The target was a GYD domain-containing protein from Archaea: MHFVTLIRFKKKLTKEDVDRTDRIIRENPSVKVREMLWTFGHYDGILVAEAPDAETYLKFILQFTDYLSTETLAAFPREQALKLAGLR

The starting design was a 64-residue minibinder: SNALEEAAIAVKNFLFERGLRVEDLSLKEAKKVMKEIYKKLKDEFSEEDFKYVFKQIEEVVAQN

Predicted structure:
Amino acid sequence: MHFVTLIRFKKKLTKEDVDRTDRIIRENPSVKVREMLWTFGHYDGILVAEAPDAETYLKFILQFTDYLSTETLAAFPREQALKLAGLR
Amino acid sequence: SNALEEAAIAVKNFLFERGLRVEDLSLKEAKKVMKEIYKKLKDEFSEEDFKYVFKQIEEVVAQN
């Protein structure tokens, strides 16, 4: 399954926070991070990932919520979404 | 995990500390803030990394 998580900082990020983020990603290989982008605007970052199911992804995301505010969307690749909608 | 990412985070931390949000800035305000950021952080990051980050901010505020 594909997931998109929209991120806002809850505080200034320290080097320890960045290192912790990297460690959590490394320790959860069932979550495949496809894109991780820092953004400027309403959100501070976007995480695009694949995981086997929503529970696995939620358990992964909850490890960040003490320092990141997160909004998670279930997502489909565009061509898959078009097929599901009967437009391809 | 690269120098550009670290520059982006440092810029975001500077904005956070001052209670500033890119979505609320005019272009004039953004240019003032970016000049201040550059003065404070220029010894920590390359000019090229700042130019890239600052260009992204300018493009966002131009749409505000």
């Amino acid at each position: 399954m594909h997931f998109v998580t929209l991120i806002r900082f809850k505080k200034k990020l320290t080097k320890e926070d960045v290192d912790r983020t990297d460690r959590i990603i490394r320790e959860n290989p069932s979550v495949k991070v496809r894109e991780m982008l820092w953004t400027f605007g309403h959100y501070d970052g976007i995480l695009v990932a694949e995981a086997p199911d929503a529970e696995t992804y939620l358990k992964f995301i909850l490890q960040f919520t003490d320092y990141l505010s997160t909004e998670t969307l279930a997502a489909f690749p565009r061509e898959q979404a078009l097929k599901l909608a009967g437009l391809r | 995990s690269n120098a550009l990412e670290e520059a982006a985070i440092a810029v975001k931390n500077f904005l956070f500390e001052r209670g500033l949000r890119v979505e609320d800035l005019s272009l004039k305000e953004a240019k003032k803030v970016m000049k201040e950021i550059y003065k404070k952080l220029k010894d920590e990051f390359s000019e090229e990394d700042f130019k890239y980050v600052f260009k992204q901010i300018e493009e966002v505020v131009a749409q505000n």

The site on the target comprised the strand residues Arg8, Phe9, Trp38 and Asp44, loop stretches from Lys10 to Leu13 and Thr39 to Tyr43, and the helical Val18. The binder met it with its first helix, the loop that follows, and its third helix. All structures and outcomes here were computed, with each predicted complex judged at its interface, and none was measured. Each mutant was built on the best design so far, called the reference, and compared with it.

The first mutant changed glutamate 17 to aspartate in the binder's first helix, where the glutamate formed a salt bridge with target Lys12. Its predicted binding roughly matched that of the reference, which stayed in place. Asp17 kept the bridge and lay against the lysine, suggesting that either length of acidic side chain could reach.

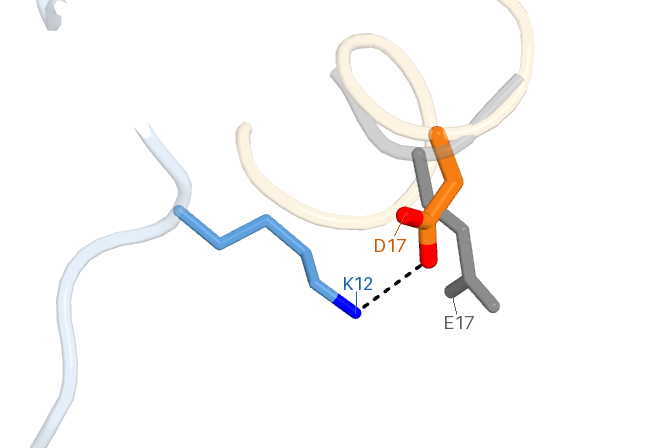
Glutamate 17 to aspartate beside target Lys12, with the old side chain in gray, the new one in orange and the target in blue. The close-ups each come from a single predicted structure, whose polar contacts are dashed; some don't hold up in repeat predictions, and the text doesn't count them.

Next came asparagine 13 to glutamate, one turn earlier in that helix. The asparagine rested against target Lys12 and hydrogen-bonded to the backbone of target Leu13. Taken on its own, the edit appeared to weaken predicted binding, and it was dropped. The complex could not be modelled with confidence, but a longer, charged side chain may have been a poor partner for that backbone.

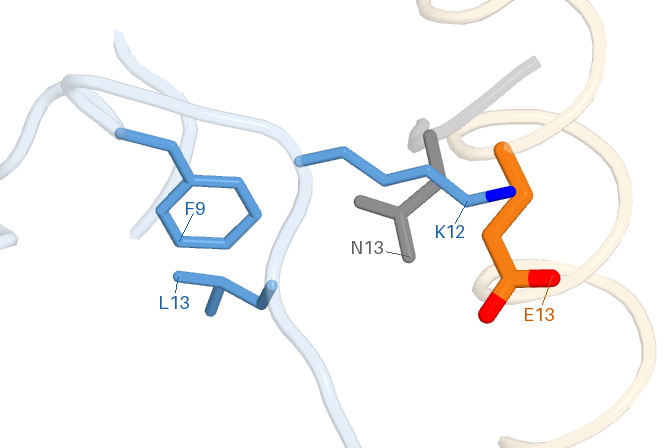
Asparagine 13 to glutamate, with target Phe9, Lys12 and Leu13.

In the binder's third helix, isoleucine 57 to leucine altered a residue touching target Phe40. This form was predicted to perform on a par with the reference and was not kept. Leu57 still met the ring, while binder Val11 gained contact with it and binder Val22 with target Gly41. The two hydrophobic isomers seemed to serve about equally well.

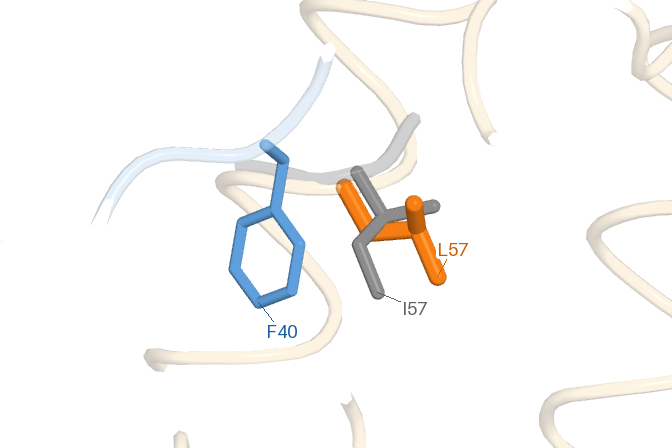
Isoleucine 57 to leucine, with target Phe40.

Lysine 12 to leucine changed a first-helix residue that lay against target Phe9, Phe40 and Asp44, hydrogen-bonded to the backbones of target Thr39 and Asp44, and formed a salt bridge with Asp44. The predicted result was a large improvement in binding, and this mutant became the reference.

Leu12 nestled among target Phe9, Trp38 and Phe40. Binder Arg21 took over the bridge to target Asp44 and bonded to the backbone of target Gly41, and binder Val11 reached target Phe40. Burying a charge costs it favorable interactions with water, so a plain hydrocarbon probably suited this aromatic pocket better.

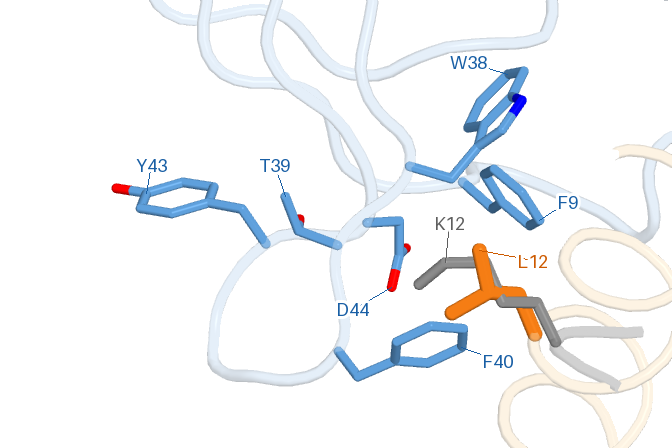
Lysine 12 to leucine, with target Phe9, Trp38, Phe40 and Asp44.

The following mutant combined arginine 21 to leucine with glutamate 23 to tryptophan in the binder's loop. Arg21 bridged to target Asp44 and bonded to the backbones of target Gly41 and His42, though it sat near the similarly charged target Arg8. Glu23 touched the same glycine and histidine, bonding to the histidine's side chain and backbone. In the prediction, the pair underperformed the reference and was discarded. Leu21 only grazed the target, and Trp23 kept the side-chain bond but lost the backbone one. The lost polar contacts may have outweighed any relief from repulsion, though the two edits could not be separated.

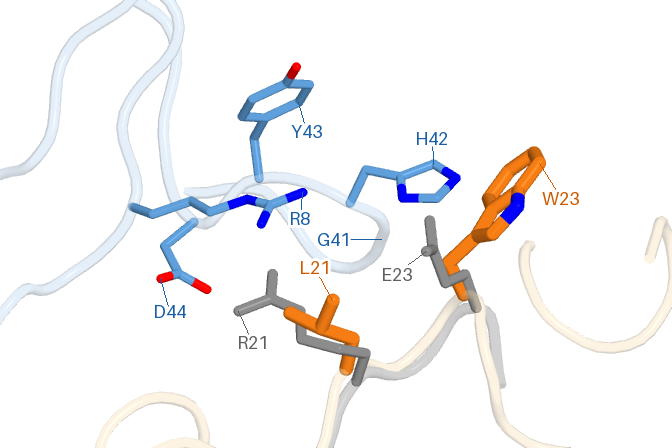
Arginine 21 to leucine and glutamate 23 to tryptophan, with target Arg8, Gly41, His42 and Asp44.

Alanine 8 to isoleucine came with phenylalanine 16 to lysine, both in the first helix. Ala8 only brushed target Phe40, while Phe16 lay along target Phe9, Lys10, Lys11 and Lys12. Together the edits appeared strongly unfavorable for predicted binding, and neither was kept. Ile8 reached target Trp38 and Phe40. Lys16 touched target Phe9 and bonded to its backbone, but left the lysines and brought its charge near target Arg8. Binder Arg21 also lost its salt bridge and backbone bonds. Trading a broad ring for a cation on this positive patch was a plausible cause, although Ile8 may have contributed.

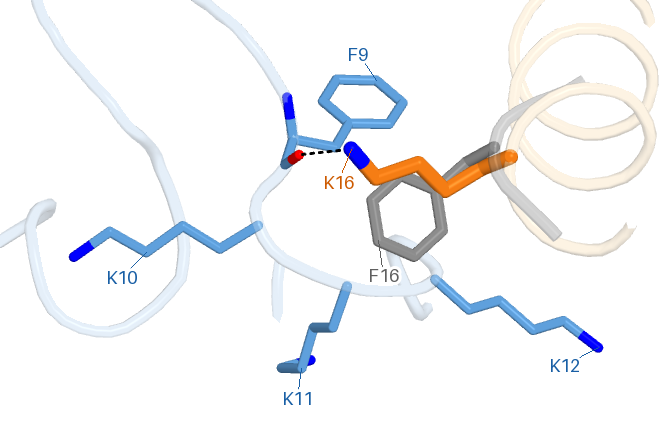
Phenylalanine 16 to lysine, with target Phe9, Lys10, Lys11 and Lys12.

Leucine 12 to arginine replaced the binder residue seated among target Phe9, Trp38 and Phe40. This form was predicted to perform far worse than the reference and was set aside. No reliable binding arrangement emerged. A bulky, charged group was probably hard to accommodate among those rings, even with target Asp44 nearby.

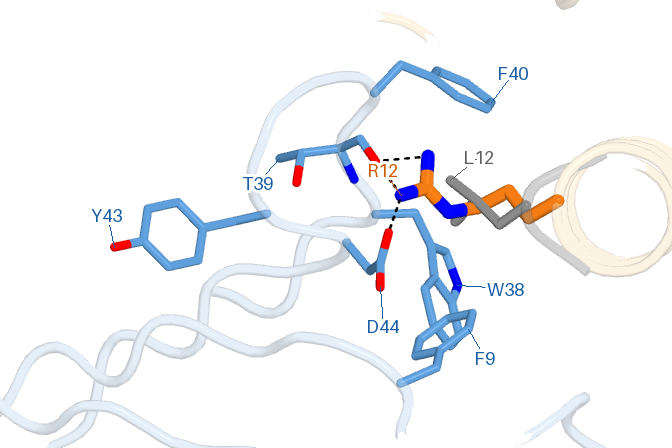
Leucine 12 to arginine, with target Phe9, Trp38, Phe40 and Asp44.

Another mutant paired asparagine 13 to tyrosine with valine 60 to phenylalanine. Asn13 supplied the bond to the backbone of target Leu13, and Val60, in the third helix, lightly touched target Phe40. Adopting both would have meant a large predicted loss of binding, so the reference stood. The binder's placement was too uncertain to interpret, and either new ring might have crowded the interface.

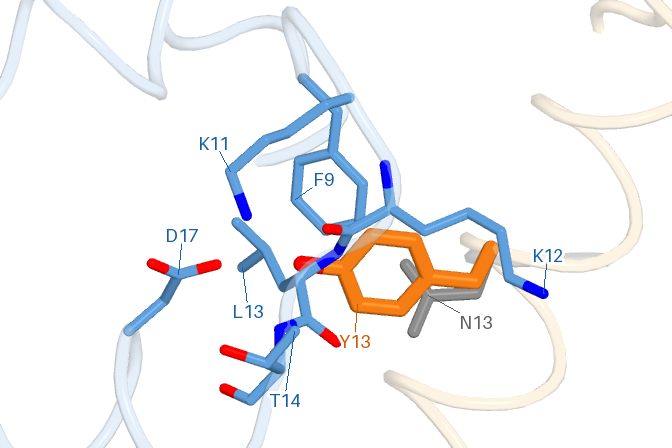
Asparagine 13 to tyrosine, laid onto the earlier design's pose, with target Lys12, Leu13 and Thr14.

Valine 22 to lysine altered the binder loop residue that leaned on target Phe40. Its predicted binding fell far short of the reference, and it was dropped. The model gave no trustworthy placement, but the edit presumably removed compact hydrophobic cover from the ring and put a charge beside it.

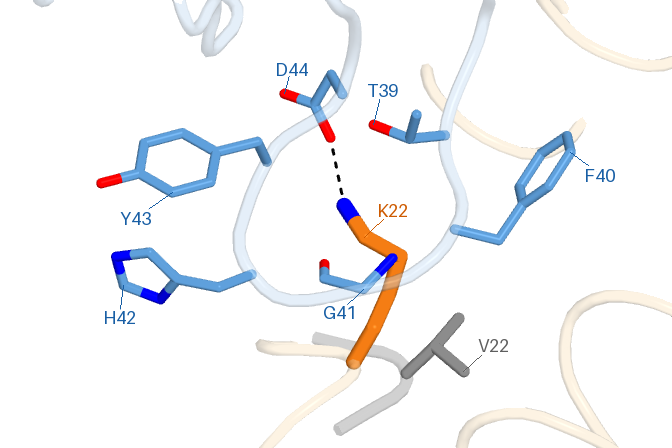
Valine 22 to lysine, with target Phe40, Gly41 and His42.

Phenylalanine 16 to tryptophan was then tried with valine 53 to tyrosine. Phe16 covered the target from Phe9 to Lys12, and Val53, in the third helix, touched target Phe40. As a pair, the edits appeared to disfavor predicted binding and were not retained. Both new rings kept the old partners, Trp16 added a bond to the backbone of target Phe9, and binder Ala8 reached target Trp38. The contacts did not explain the decline or show which edit caused it.

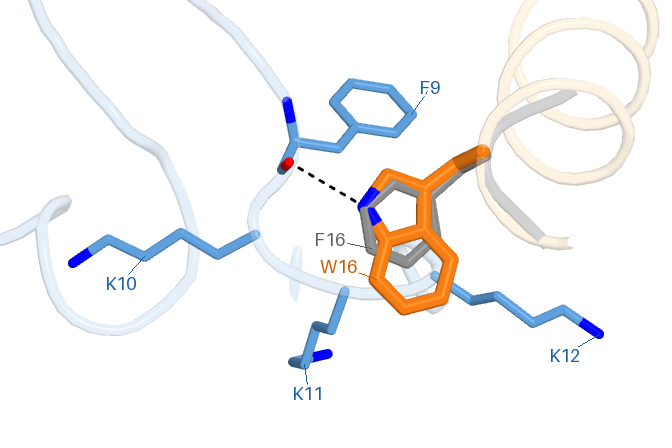
Phenylalanine 16 to tryptophan, with target Phe9, Lys10, Lys11 and Lys12.

Leucine 12 to aspartate returned to the binder position enclosed by target Phe9, Trp38 and Phe40. This form was computed to bind far worse than the reference and was discarded. The prediction did not settle on a dependable complex. A carboxylate would likely have been poorly solvated there and repelled by target Asp44, so neither sign of charge seemed to suit the pocket.

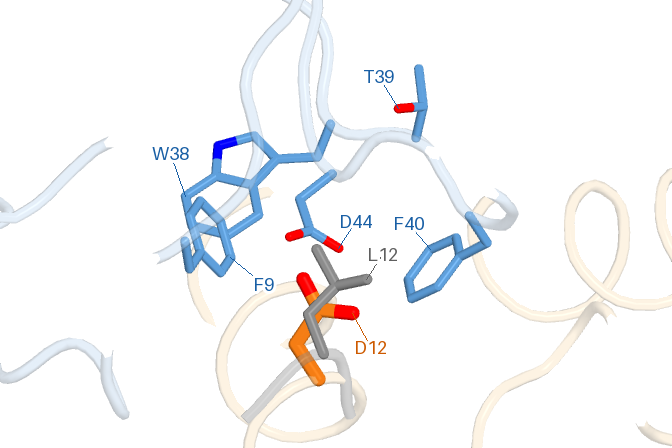
Leucine 12 to aspartate, with target Phe9, Trp38, Phe40 and Asp44.

Asparagine 13 to lysine again changed the binder residue that touched target Lys12 and bonded to the backbone of target Leu13. The edit would have brought a large loss of predicted binding and was not adopted. How this mutant would sit remained unclear. Repulsion from the target's lysines was possible, but glutamate had also lost ground here, which pointed more toward the fit of asparagine's small, neutral amide.

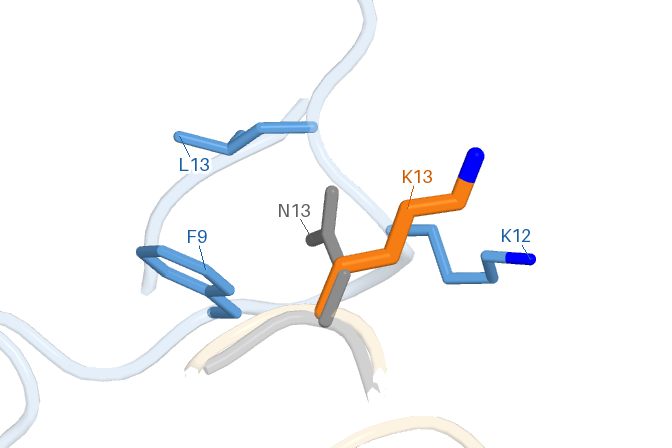
Asparagine 13 to lysine, laid onto the earlier design's pose, with target Phe9, Lys12 and Leu13.

Asparagine 13 to aspartate was combined with phenylalanine 16 to valine. Between them, the old residues covered the target from Phe9 to Leu13. The mutant was predicted to lag far behind the reference and went no further. Its structure was uncertain, and neither edit could be singled out. Aspartate lacks the amide's hydrogen-bond donor, and valine offers less surface than phenylalanine, so both may have mattered.

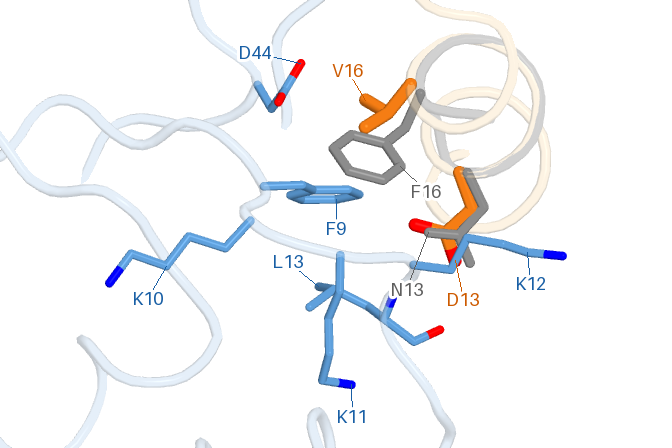
Asparagine 13 to aspartate and phenylalanine 16 to valine, laid onto the earlier design's pose, with target Phe9 through Leu13.

Valine 53 to leucine revisited a third-helix contact with target Phe40. On its own, this edit appeared to favor predicted binding, and the mutant became the reference. Leu53 stayed against the ring, and binder Gln56 now joined it. A somewhat longer aliphatic side chain probably closed around Phe40 more snugly, although the earlier pair containing tyrosine cautioned against assuming that any added bulk would help.

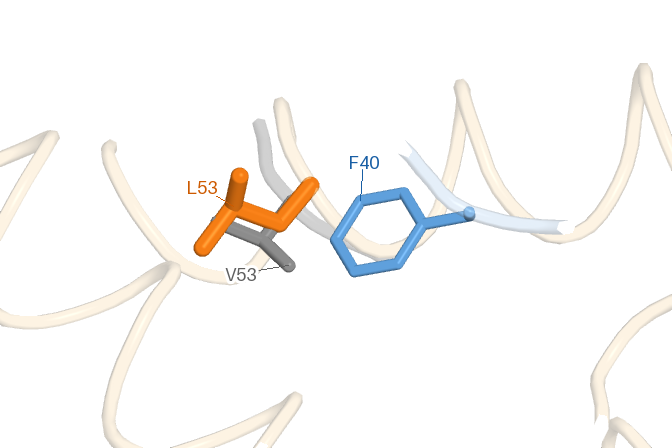
Valine 53 to leucine, with target Phe40.

Glutamate 23 to histidine arrived with leucine 27 to proline. Glu23 touched target Gly41 and His42 and bonded to the latter's side chain and backbone, whereas Leu27, in the second helix, had no consistent target contact. This form was predicted to perform better than the reference and replaced it, carrying both edits forward. His23 kept the close contacts and the side-chain bond but lost the backbone bond, and Pro27 also made no lasting contact. The contacts did not account for the gain, which could have come from either edit or both.

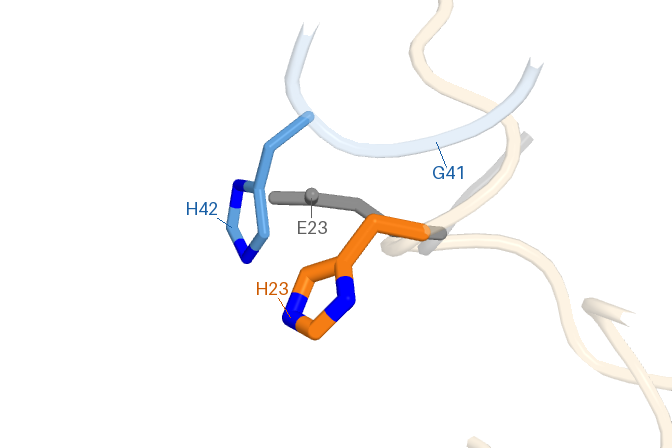
Glutamate 23 to histidine, with target Gly41 and His42.

Valine 60 to tryptophan enlarged a third-helix residue that only skimmed target Phe40 and Gly41. The predicted result was a large loss of binding, and the edit was dropped. Trp60 found no stable contact with the target, binder Gln56 left target Phe40, and binder Arg21 moved away from target Arg8. The large ring may have disturbed its neighbors' fit without adding anything of its own.

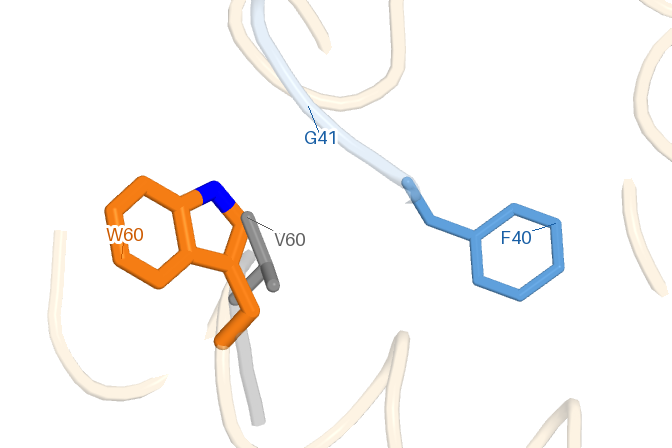
Valine 60 to tryptophan, with target Phe40 and Gly41.

Leucine 12 to lysine restored the binder's starting residue at a position that now touched target Phe9, Trp38, Phe40 and Asp44. Its predicted binding fell far below the reference, so leucine stayed. The lysine kept those neighbors and regained both the salt bridge to target Asp44 and the bond to the backbone of target Thr39, while binder Val60 met target Phe40. The added interactions apparently could not repay the cost of burying a charge.

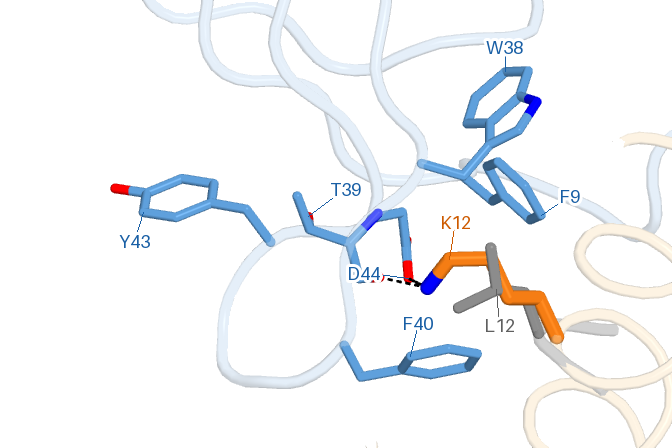
Leucine 12 to lysine, with target Phe9, Trp38, Thr39, Phe40 and Asp44.

Valine 22 to glycine removed the binder loop side chain resting on target Phe40. By itself, the edit appeared strongly to disfavor predicted binding, and it was not kept. Gly22 made a backbone-to-backbone hydrogen bond with target Gly41, but its contact with Phe40 vanished, as did that of binder Gln56. As with lysine here, losing the valine's hydrophobic cover was the likely cause, perhaps compounded by a more flexible loop.

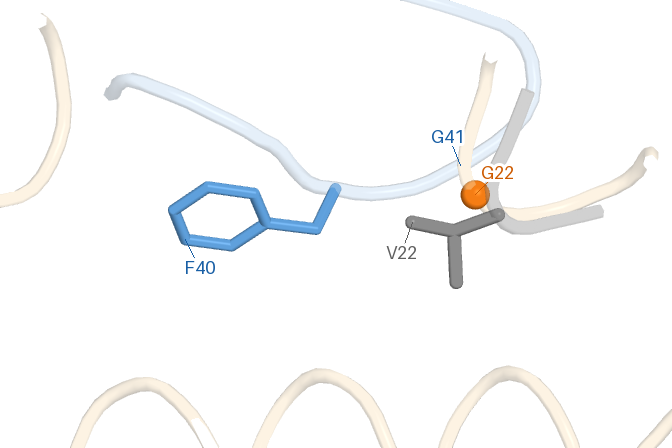
Valine 22 to glycine, with target Phe40 and Gly41.

The best design overall carried lysine 12 to leucine, glutamate 23 to histidine, leucine 27 to proline and valine 53 to leucine. Its interface was modelled with confidence, and it was predicted to bind far better than the start: SNALEEAAIAVLNFLFERGLRVHDLSPKEAKKVMKEIYKKLKDEFSEEDFKYLFKQIEEVVAQN

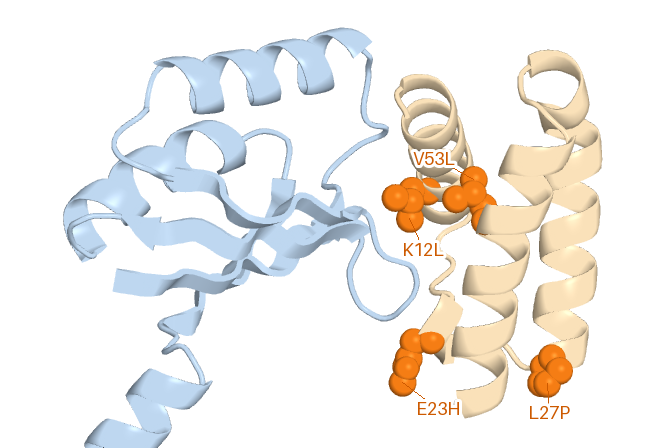
The whole final complex, with the target in pale blue, the binder in pale orange and the side chains that differ from the start as orange spheres.

For this target, the predictions favored a hydrophobic center with polar contacts around it. The clearest preference was for leucine at binder position 12, among target Phe9, Trp38 and Phe40. Target Phe40 was best served by moderate aliphatic side chains: valine at binder position 22, leucine at 53, and isoleucine or leucine at 57, with binder Val11 and Gln56 alongside. Binder Glu5 and Ile9 met target Trp38 but were never varied.

Around that center, the favored binder kept the neutral amide of Asn13 for the backbone of target Leu13 and an acid at position 17 for target Lys12. On the less certain evidence of paired edits, it also had Phe16 along the target's lysine-rich loop, Arg21 bridging to target Asp44, and His23 beside target His42, accompanied by Pro27. The predictions argued against charge at binder positions 12 and 13, lysine or glycine at 22, a large ring at 60 and, more tentatively, positive charge at 16.